The binder covered a surface of a Eubacteriales glutaredoxin family protein where several loops run between short stretches of helix. Exposed methionines and aromatic rings lay there alongside open backbone groups and a few charged side chains.

Target sequence: MKDITVYTSTTCSFCHMVKDYLDSKGLKYTEKNIAEDKEARMEMMKMGFTGVPVVIIGDEKILGYDKAKIDAALED

The starting binder laid two helices across that surface: SSEEEEIIDEVFERVYNKYFEAQEKLAEKLKDVLKKDNDEKAIKEINKELHELNKKRLDELEKEVKEKLQ

In silico complex, binder last:
């Protein structure tokens, strides 16, 4: 199983959609909330992202609720 | 540096909040597409708009941080 990390914020509709999708597939993930964790925020920005959610699956970094990219990264 | 990190945090919060409603509108638009017909072309366009929003925020953040550090 690939490791999954999701960068989120407290108020974020796209974040809820991503988490619901991952939950529906029975997948486990590490959640990093950038509203509560400045280090996570800086990590996200260093990767070139200024908004949430960002889904990290292996080497793939996926912005937003992009089901097609998420599915592809899980199968790769 | 600590001062540079505080400037980056301040600018990030301002820029993030400035574009928050625009991003939420994209999320609502996506929810509607998913409920209606899962139109893959519409989904791709919404994701493209989200990536453009991310780039716009990043460019603005970088410009403002650079100006404040001068």
């Amino acid at each position: 199983m690939k490791d999954i990390t999701v960068y989120t914020s407290t108020t974020c509709s796209f974040c809820h959609m991503v988490k619901d999708y991952l939950d529906s597939k029975g997948l486990k993930y590490t959640e990093k909330n950038i509203a509560e964790d400045k280090e996570a925020r800086m990590e996200m920005m260093k990767m070139g992202f200024t908004g949430v959610p960002v889904v990290i699956i292996g080497d793939e970094k996926i912005l937003g609720y992009d089901k097609a990219k998420i599915d592809a990264a899980l199968e790769d | 540096s600590s001062e540079e990190e505080e400037i980056i945090d301040e600018v990030f919060e301002r820029v993030y909040n400035k574009y928050f409603e625009a991003q939420e509108k994209l999320a609502e638009k996506l929810k509607d597409v998913l409920k209606k017909d899962n139109d893959e072309k519409a989904i791709k366009e919404i994701n493209k708009e989200l990536h453009e929003l991310n780039k716009k925020r990043l460019d603005e953040l970088e410009k403002e941080v650079k100006e404040k550090l001068q």

All complexes here were modelled, and the binding outcomes were predicted from those models, not measured. Each round made replacements in the baseline, meaning the best binder up to that point.

Round 1 examined p.Asn54Lys in the binder's second helix. The asparagine had hydrogen-bonded to target Gly48 and Thr50 and rested against Phe49 and Leu63. Predicted binding was greatly diminished. The model could not place the variant reliably, so there were no new contacts to read. A long, positive side chain may have suited this backbone-lined site poorly.

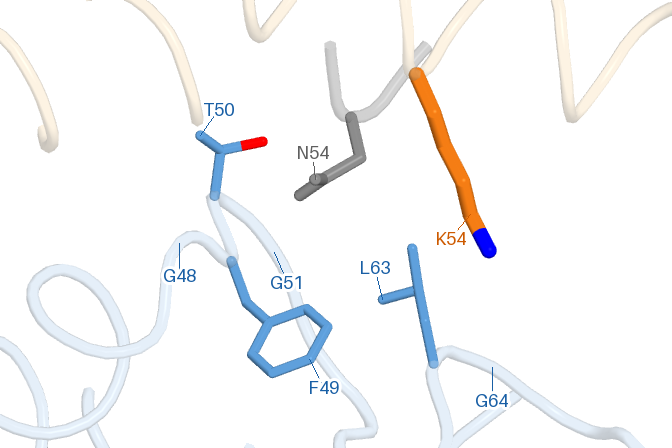
The p.Asn54Lys site with target Gly48 to Gly51, Leu63 and Gly64, showing the old side chain in gray, the new one in orange and target residues in blue. Here and below, any dashes link polar atoms that lie close in one sampled model; a bond that most other predictions lack is treated as absent in the text.

Round 2 combined p.Asp9Glu, p.Glu24His and p.Ala27Ile in the first helix. Asp9 had formed salt bridges with target Lys38 and Arg41, Glu24 had hydrogen-bonded to target Ser13, and Ala27 had touched target Phe14. The way I see it, the set was a large predicted loss, with no dependable binding arrangement. Lost hydrogen bonds or crowding by isoleucine were plausible causes, but I couldn't separate them.

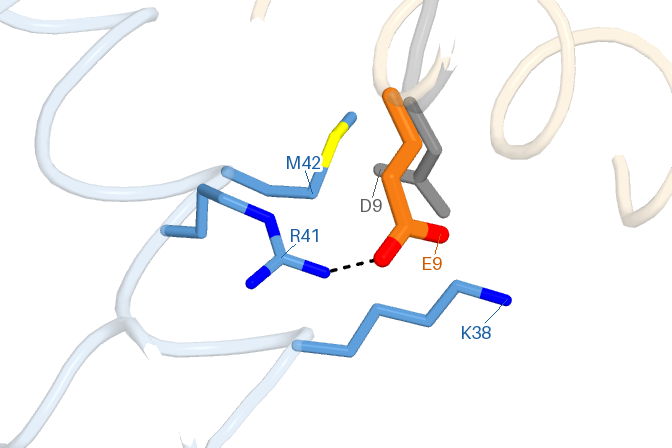
The p.Asp9Glu replacement beside target Lys38, Arg41 and Met42.

Round 3 brought p.Phe12Glu, p.Phe20Glu and p.Ala27Arg, again in the first helix. Phe12 had nestled among target Ile34, Arg41, Met44, Met45 and Thr50, while Phe20 met target Thr11 and Ala27 met target Phe14. The result was likely a far looser binder, and no convincing complex emerged. Putting charges at these formerly nonpolar contacts probably cost too much in lost hydration.

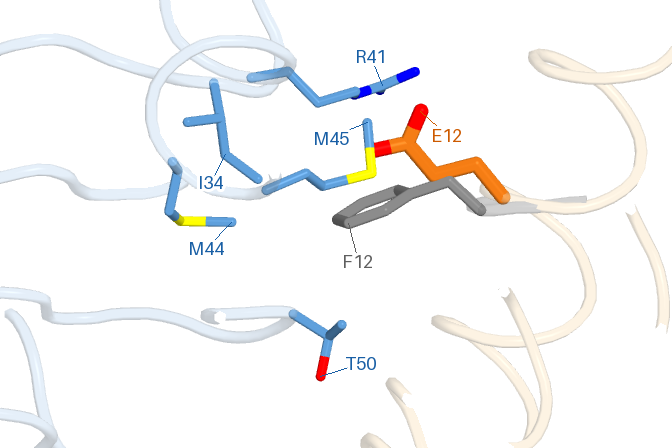
The p.Phe12Glu replacement, overlaid on the baseline's pose, with target Ile34, Arg41, Met44, Met45 and Thr50.

Round 4 tested p.Tyr16Thr, p.Leu26Trp and p.Leu58Tyr, whose original side chains had leaned on target Val52, Phe14 and Thr50, respectively. Computed binding fell sharply, and the starting design remained the baseline. The variant's position on the target was uncertain. Shrinking one contact while enlarging the others may have spoiled the fit.

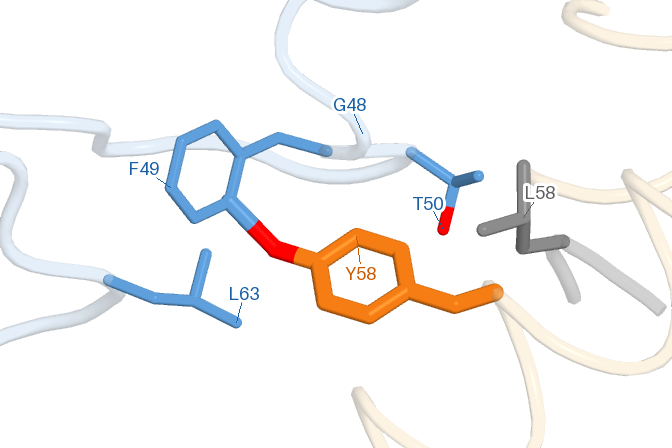
The p.Leu58Tyr replacement near target Gly48, Phe49, Thr50 and Leu63.

Round 5 returned with p.Asn54Glu to the asparagine that bonded to target Gly48 and Thr50. I read this as a predicted gain, and it became the baseline. Glutamate hydrogen-bonded to the target backbone at Thr50 and Gly51 and to the Thr50 side chain, while lying against Phe49 and Leu63. Binder Ala27 also reached target Ser13. A carboxylate is a good acceptor for backbone NH groups, and the extra reach probably helped it engage this loop.

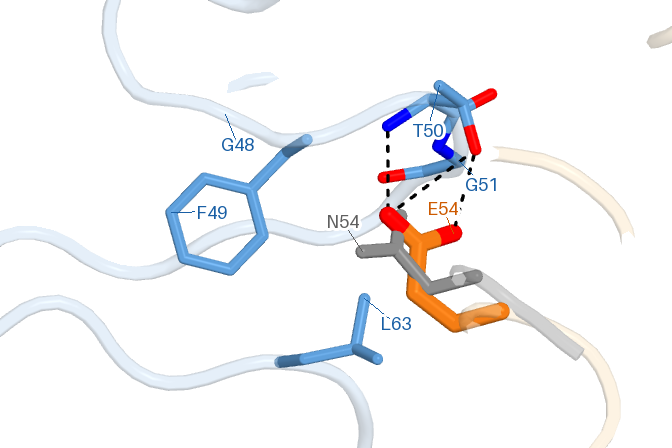
The p.Asn54Glu replacement with target Gly48 to Gly51 and Leu63.

Round 6 grouped p.Ile8Met, p.Phe12Ala and p.Ile46Ala. Ile8 had contacted target Met42 and Met45, Phe12 had filled the neighbouring patch, and Ile46 had only grazed target Phe14. The variant was predicted to be neither tighter nor looser, and was not kept. Binder Met8 and Ala12 just brushed target Met45, and Ala46 had no lasting contact. Binder Tyr16 picked up target Ser9 and Gly51, which may have compensated. Evidently the Phe12 ring was dispensable in this combination.

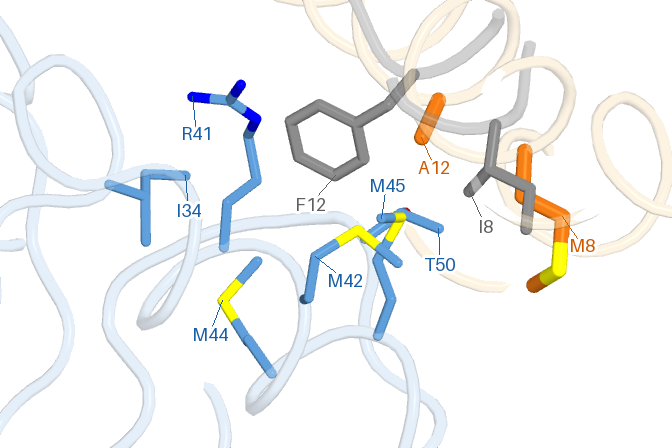
The p.Phe12Ala and p.Ile8Met replacements with target Ile34, Arg41, Met42, Met44, Met45 and Thr50.

Round 7 examined p.Glu24Tyr alone, where glutamate had bonded to both the backbone and side chain of target Ser13. Modelled binding was greatly diminished. Tyrosine hardly reached that serine, and binder Ala27 lost touch with it too. The ring apparently could not stand in for a carboxylate accepting hydrogen bonds there.

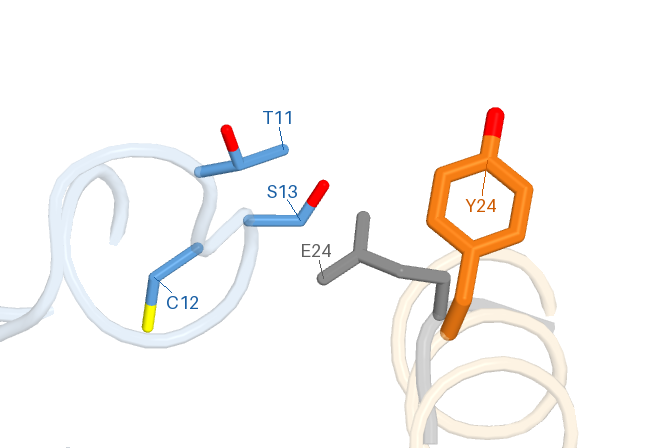
The p.Glu24Tyr replacement next to target Thr11, Cys12 and Ser13.

Round 8 joined p.Glu13Asp, p.Phe20Trp and p.Glu54Val. Glu13 had packed and paired with target Arg41, Phe20 had touched target Thr11, and Glu54 had held the target's Thr50–Gly51 loop. To my eye this was a predicted loss. Asp13 kept the salt bridge and Trp20 added target Cys12, but Val54 could hydrogen-bond only through its own backbone. Binder Tyr16 and Arg57 also gave up contacts, though others formed. I suspected the missing carboxylate at 54, but this round didn't isolate it.

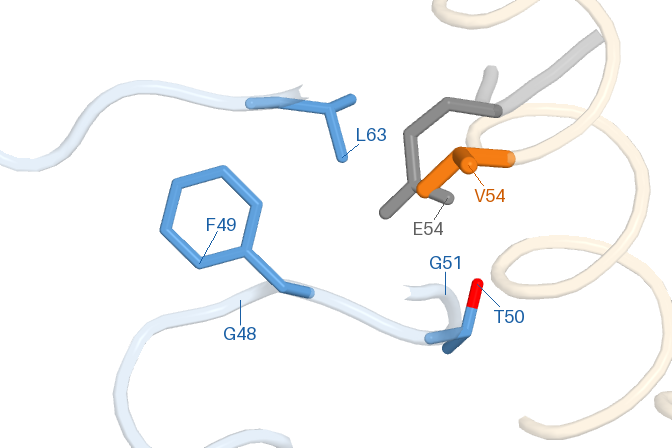
The p.Glu54Val replacement with target Gly48 to Gly51 and Leu63.

Round 9 tried p.Phe12Asp, p.Glu54Asn and p.Leu61Thr. Besides the methionine patch under Phe12 and the loop held by Glu54, this involved Leu61, which had skimmed target Met45 and Thr50. The set likely made a much looser binder. Asp12 retained only target Met45, Asn54 bonded to Thr50 but not Gly51, and Thr61 made no steady contact. Undoing the earlier gain probably added to the cost of a charge beside methionine.

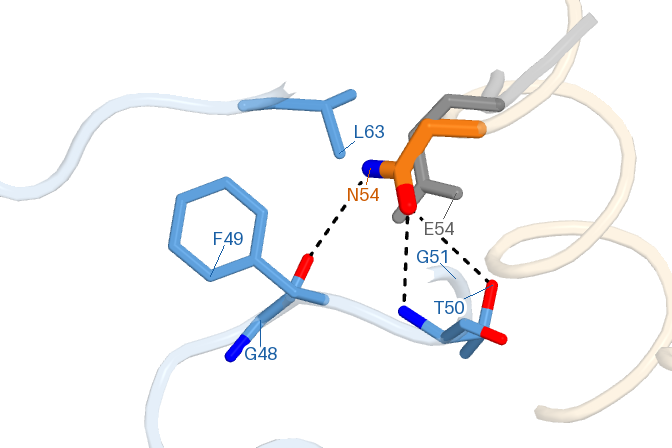
The p.Glu54Asn replacement with target Gly48 to Gly51 and Leu63.

Round 10 examined p.Phe12Lys, p.Glu13Asp and p.Leu61Asn, at residues that had faced the target's methionine patch, Arg41, and Met45 with Thr50, respectively. Predicted binding was diminished, so the round 5 design stayed. Lys12 bonded to the backbone of target Arg41 and touched Thr50 but left the methionines. Asn61 touched target Thr50, and Asp13 lost its salt bridge. Polar groups seemed a poor exchange for nonpolar cover here, although the blame could not be divided.

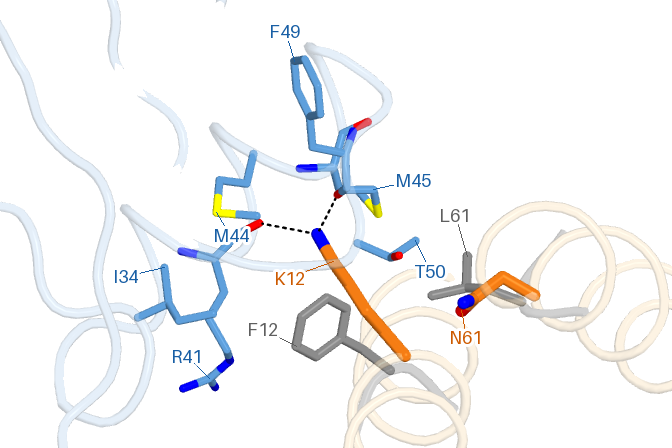
The p.Phe12Lys and p.Leu61Asn replacements with target Ile34, Arg41, Met44, Met45, Phe49 and Thr50.

Round 11 made p.Leu34Glu in the first helix, where leucine had rested on target Tyr65. As I see it, this was a gain in predicted binding, and it joined Glu54 in the baseline. Glutamate still lay against Tyr65, but now also hydrogen-bonded to it and formed a salt bridge with target Lys67. Binder Ala27 slipped away from target Ser13. The likely advantage was adding polar partners without surrendering the packing.

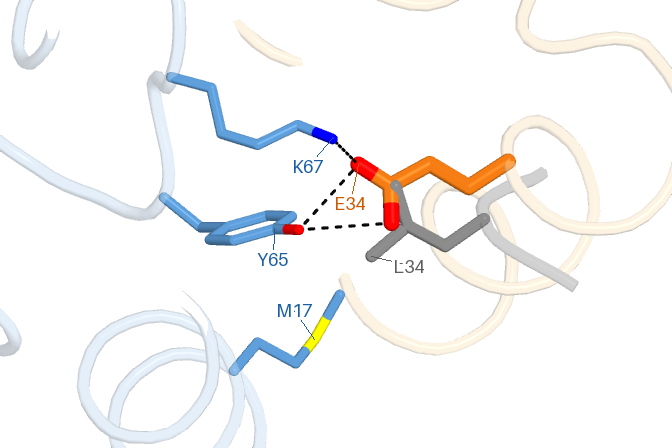
The p.Leu34Glu replacement with target Met17, Tyr65 and Lys67.

Round 12 combined p.Asp9His, p.Leu30Met and p.Leu61Phe. Asp9 had paired with target Lys38 and Arg41, Leu30 had sat among target Phe14, Met17 and Tyr65, and Leu61 had made only glancing contact with target Met45 and Thr50. Together they likely made a tighter binder, and all were carried forward. His9 gave up the salt bridges but packed on target Lys38, Arg41 and Met42 and hydrogen-bonded to Arg41. Met30 kept the same neighbours, Phe61 settled onto target Met45 and Thr50, and binder Leu58 gained a bond from its backbone to Thr50. Fuller surface coverage may explain the gain, but no replacement could be credited alone.

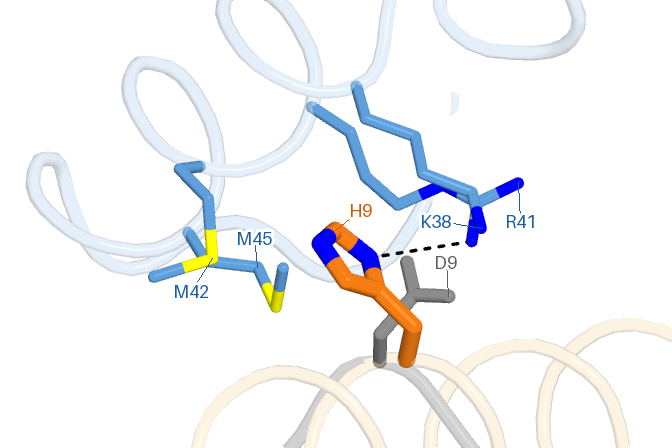
The p.Asp9His replacement beside target Lys38, Arg41, Met42 and Met45.

Round 13 examined p.Glu13Asp by itself, shortening the side chain that packed and paired with target Arg41. Predicted binding was essentially unaffected, and Glu13 stayed. Aspartate kept the salt bridge without the packing, suggesting that either acid would serve. That also made it a less likely culprit in rounds 8 and 10, though the baseline had since changed.

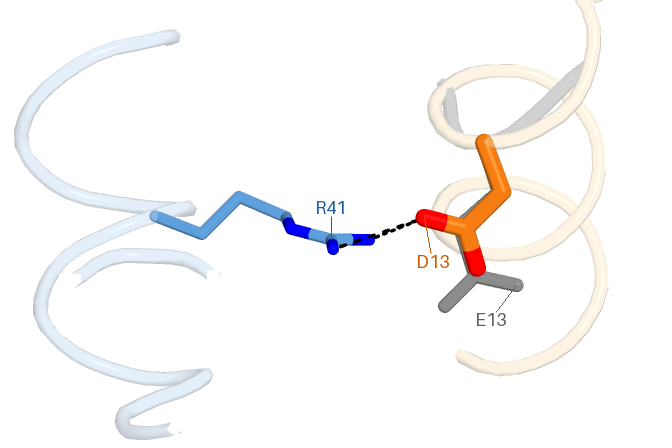
The p.Glu13Asp replacement opposite target Arg41.

Round 14 tested p.Lys31Ile, where the first-helix lysine had leaned on target Met17. I would call it a non-event for predicted binding, and it was not adopted. Isoleucine touched the same methionine, presumably supplying what lysine's carbon chain already had.

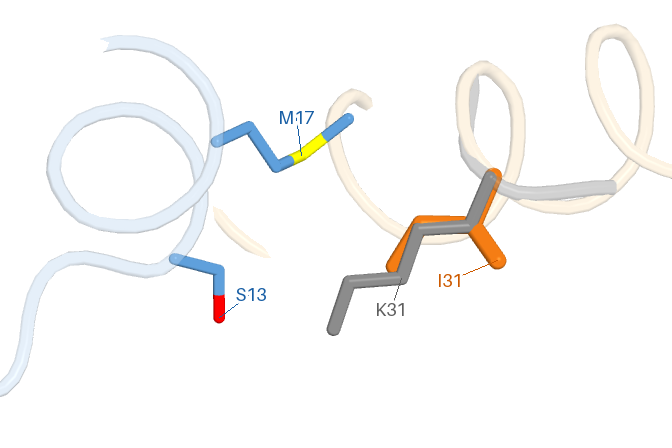
The p.Lys31Ile replacement near target Ser13 and Met17.

Round 15 made p.Arg57Leu in the second helix, where arginine had packed against target Thr50. This likely produced a far looser binder. Leucine scarcely reached Thr50, binder Leu58 lost both its packing and its backbone bond there, and binder Glu13 stopped packing on target Arg41. New contacts from binder Tyr16 and Tyr19 around target Gly51 and Val52 did not make up for it. Arginine's length may have helped seat this helix on the loop.

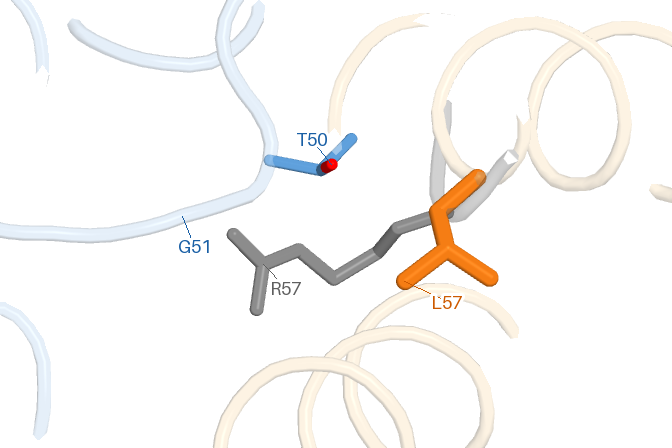
The p.Arg57Leu replacement with target Thr50 and Gly51.

Round 16 examined p.Glu54Thr, replacing the glutamate that bonded to target Thr50 and Gly51 and lay against Leu63. Computed binding was diminished. Threonine kept only Leu63, binder Leu50 and His51 lost that same leucine, and binder Leu58 lost its backbone bond to target Thr50. The short side chain probably could not reach the loop's hydrogen-bond donors.

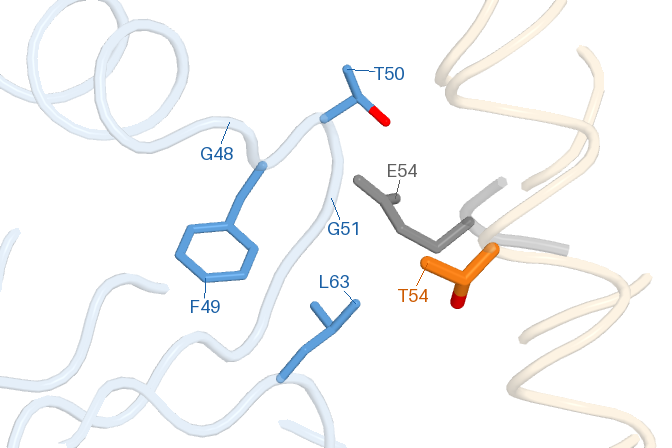
The p.Glu54Thr replacement with target Gly48 to Gly51 and Leu63.

The best design was the round 12 baseline, carrying p.Asp9His, p.Leu30Met, p.Leu34Glu, p.Asn54Glu and p.Leu61Phe. It was predicted to bind far better than the start, with a confidently modelled interface.

Its sequence was: SSEEEEIIHEVFERVYNKYFEAQEKLAEKMKDVEKKDNDEKAIKEINKELHELEKKRLDEFEKEVKEKLQ

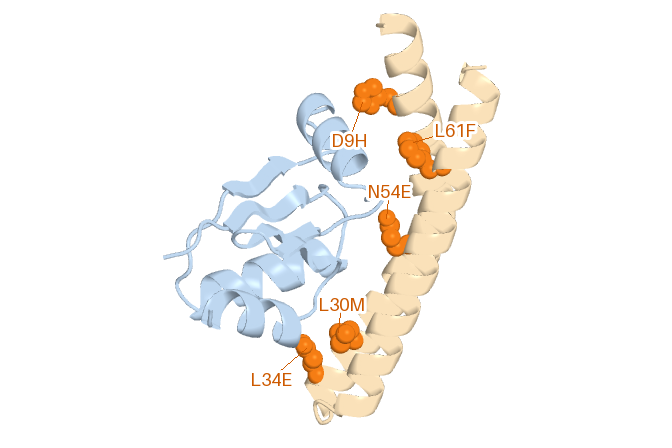
The whole final complex, with the target pale blue, the binder pale orange and side chains that differ from the start as orange spheres.

Overall, the predictions favored well-placed carboxylates around a nonpolar contact surface. Binder position 54 did best with glutamate against the target's Thr50–Gly51 backbone, where asparagine was less effective and lysine and threonine were unfavorable. Glutamate also suited position 24 at target Ser13 and position 34 at target Tyr65 and Lys67. Position 57 preferred arginine to leucine beside target Thr50.

Between those anchors, binder Leu26, Ala27, Met30 and Leu50 covered target Phe14. Binder His9, Met30 and Phe61 were favored as a group, with the two rings reaching the target's Met42 and Met45. There was latitude at binder position 13, which took either acid, and at 31, which took lysine or isoleucine. Position 12 tolerated alanine in one combination, but every variant with a charge there fared worse, always alongside other replacements. The predictions thus favored keeping that position nonpolar, and avoiding tyrosine at 24 or shorter side chains at 54 and 57.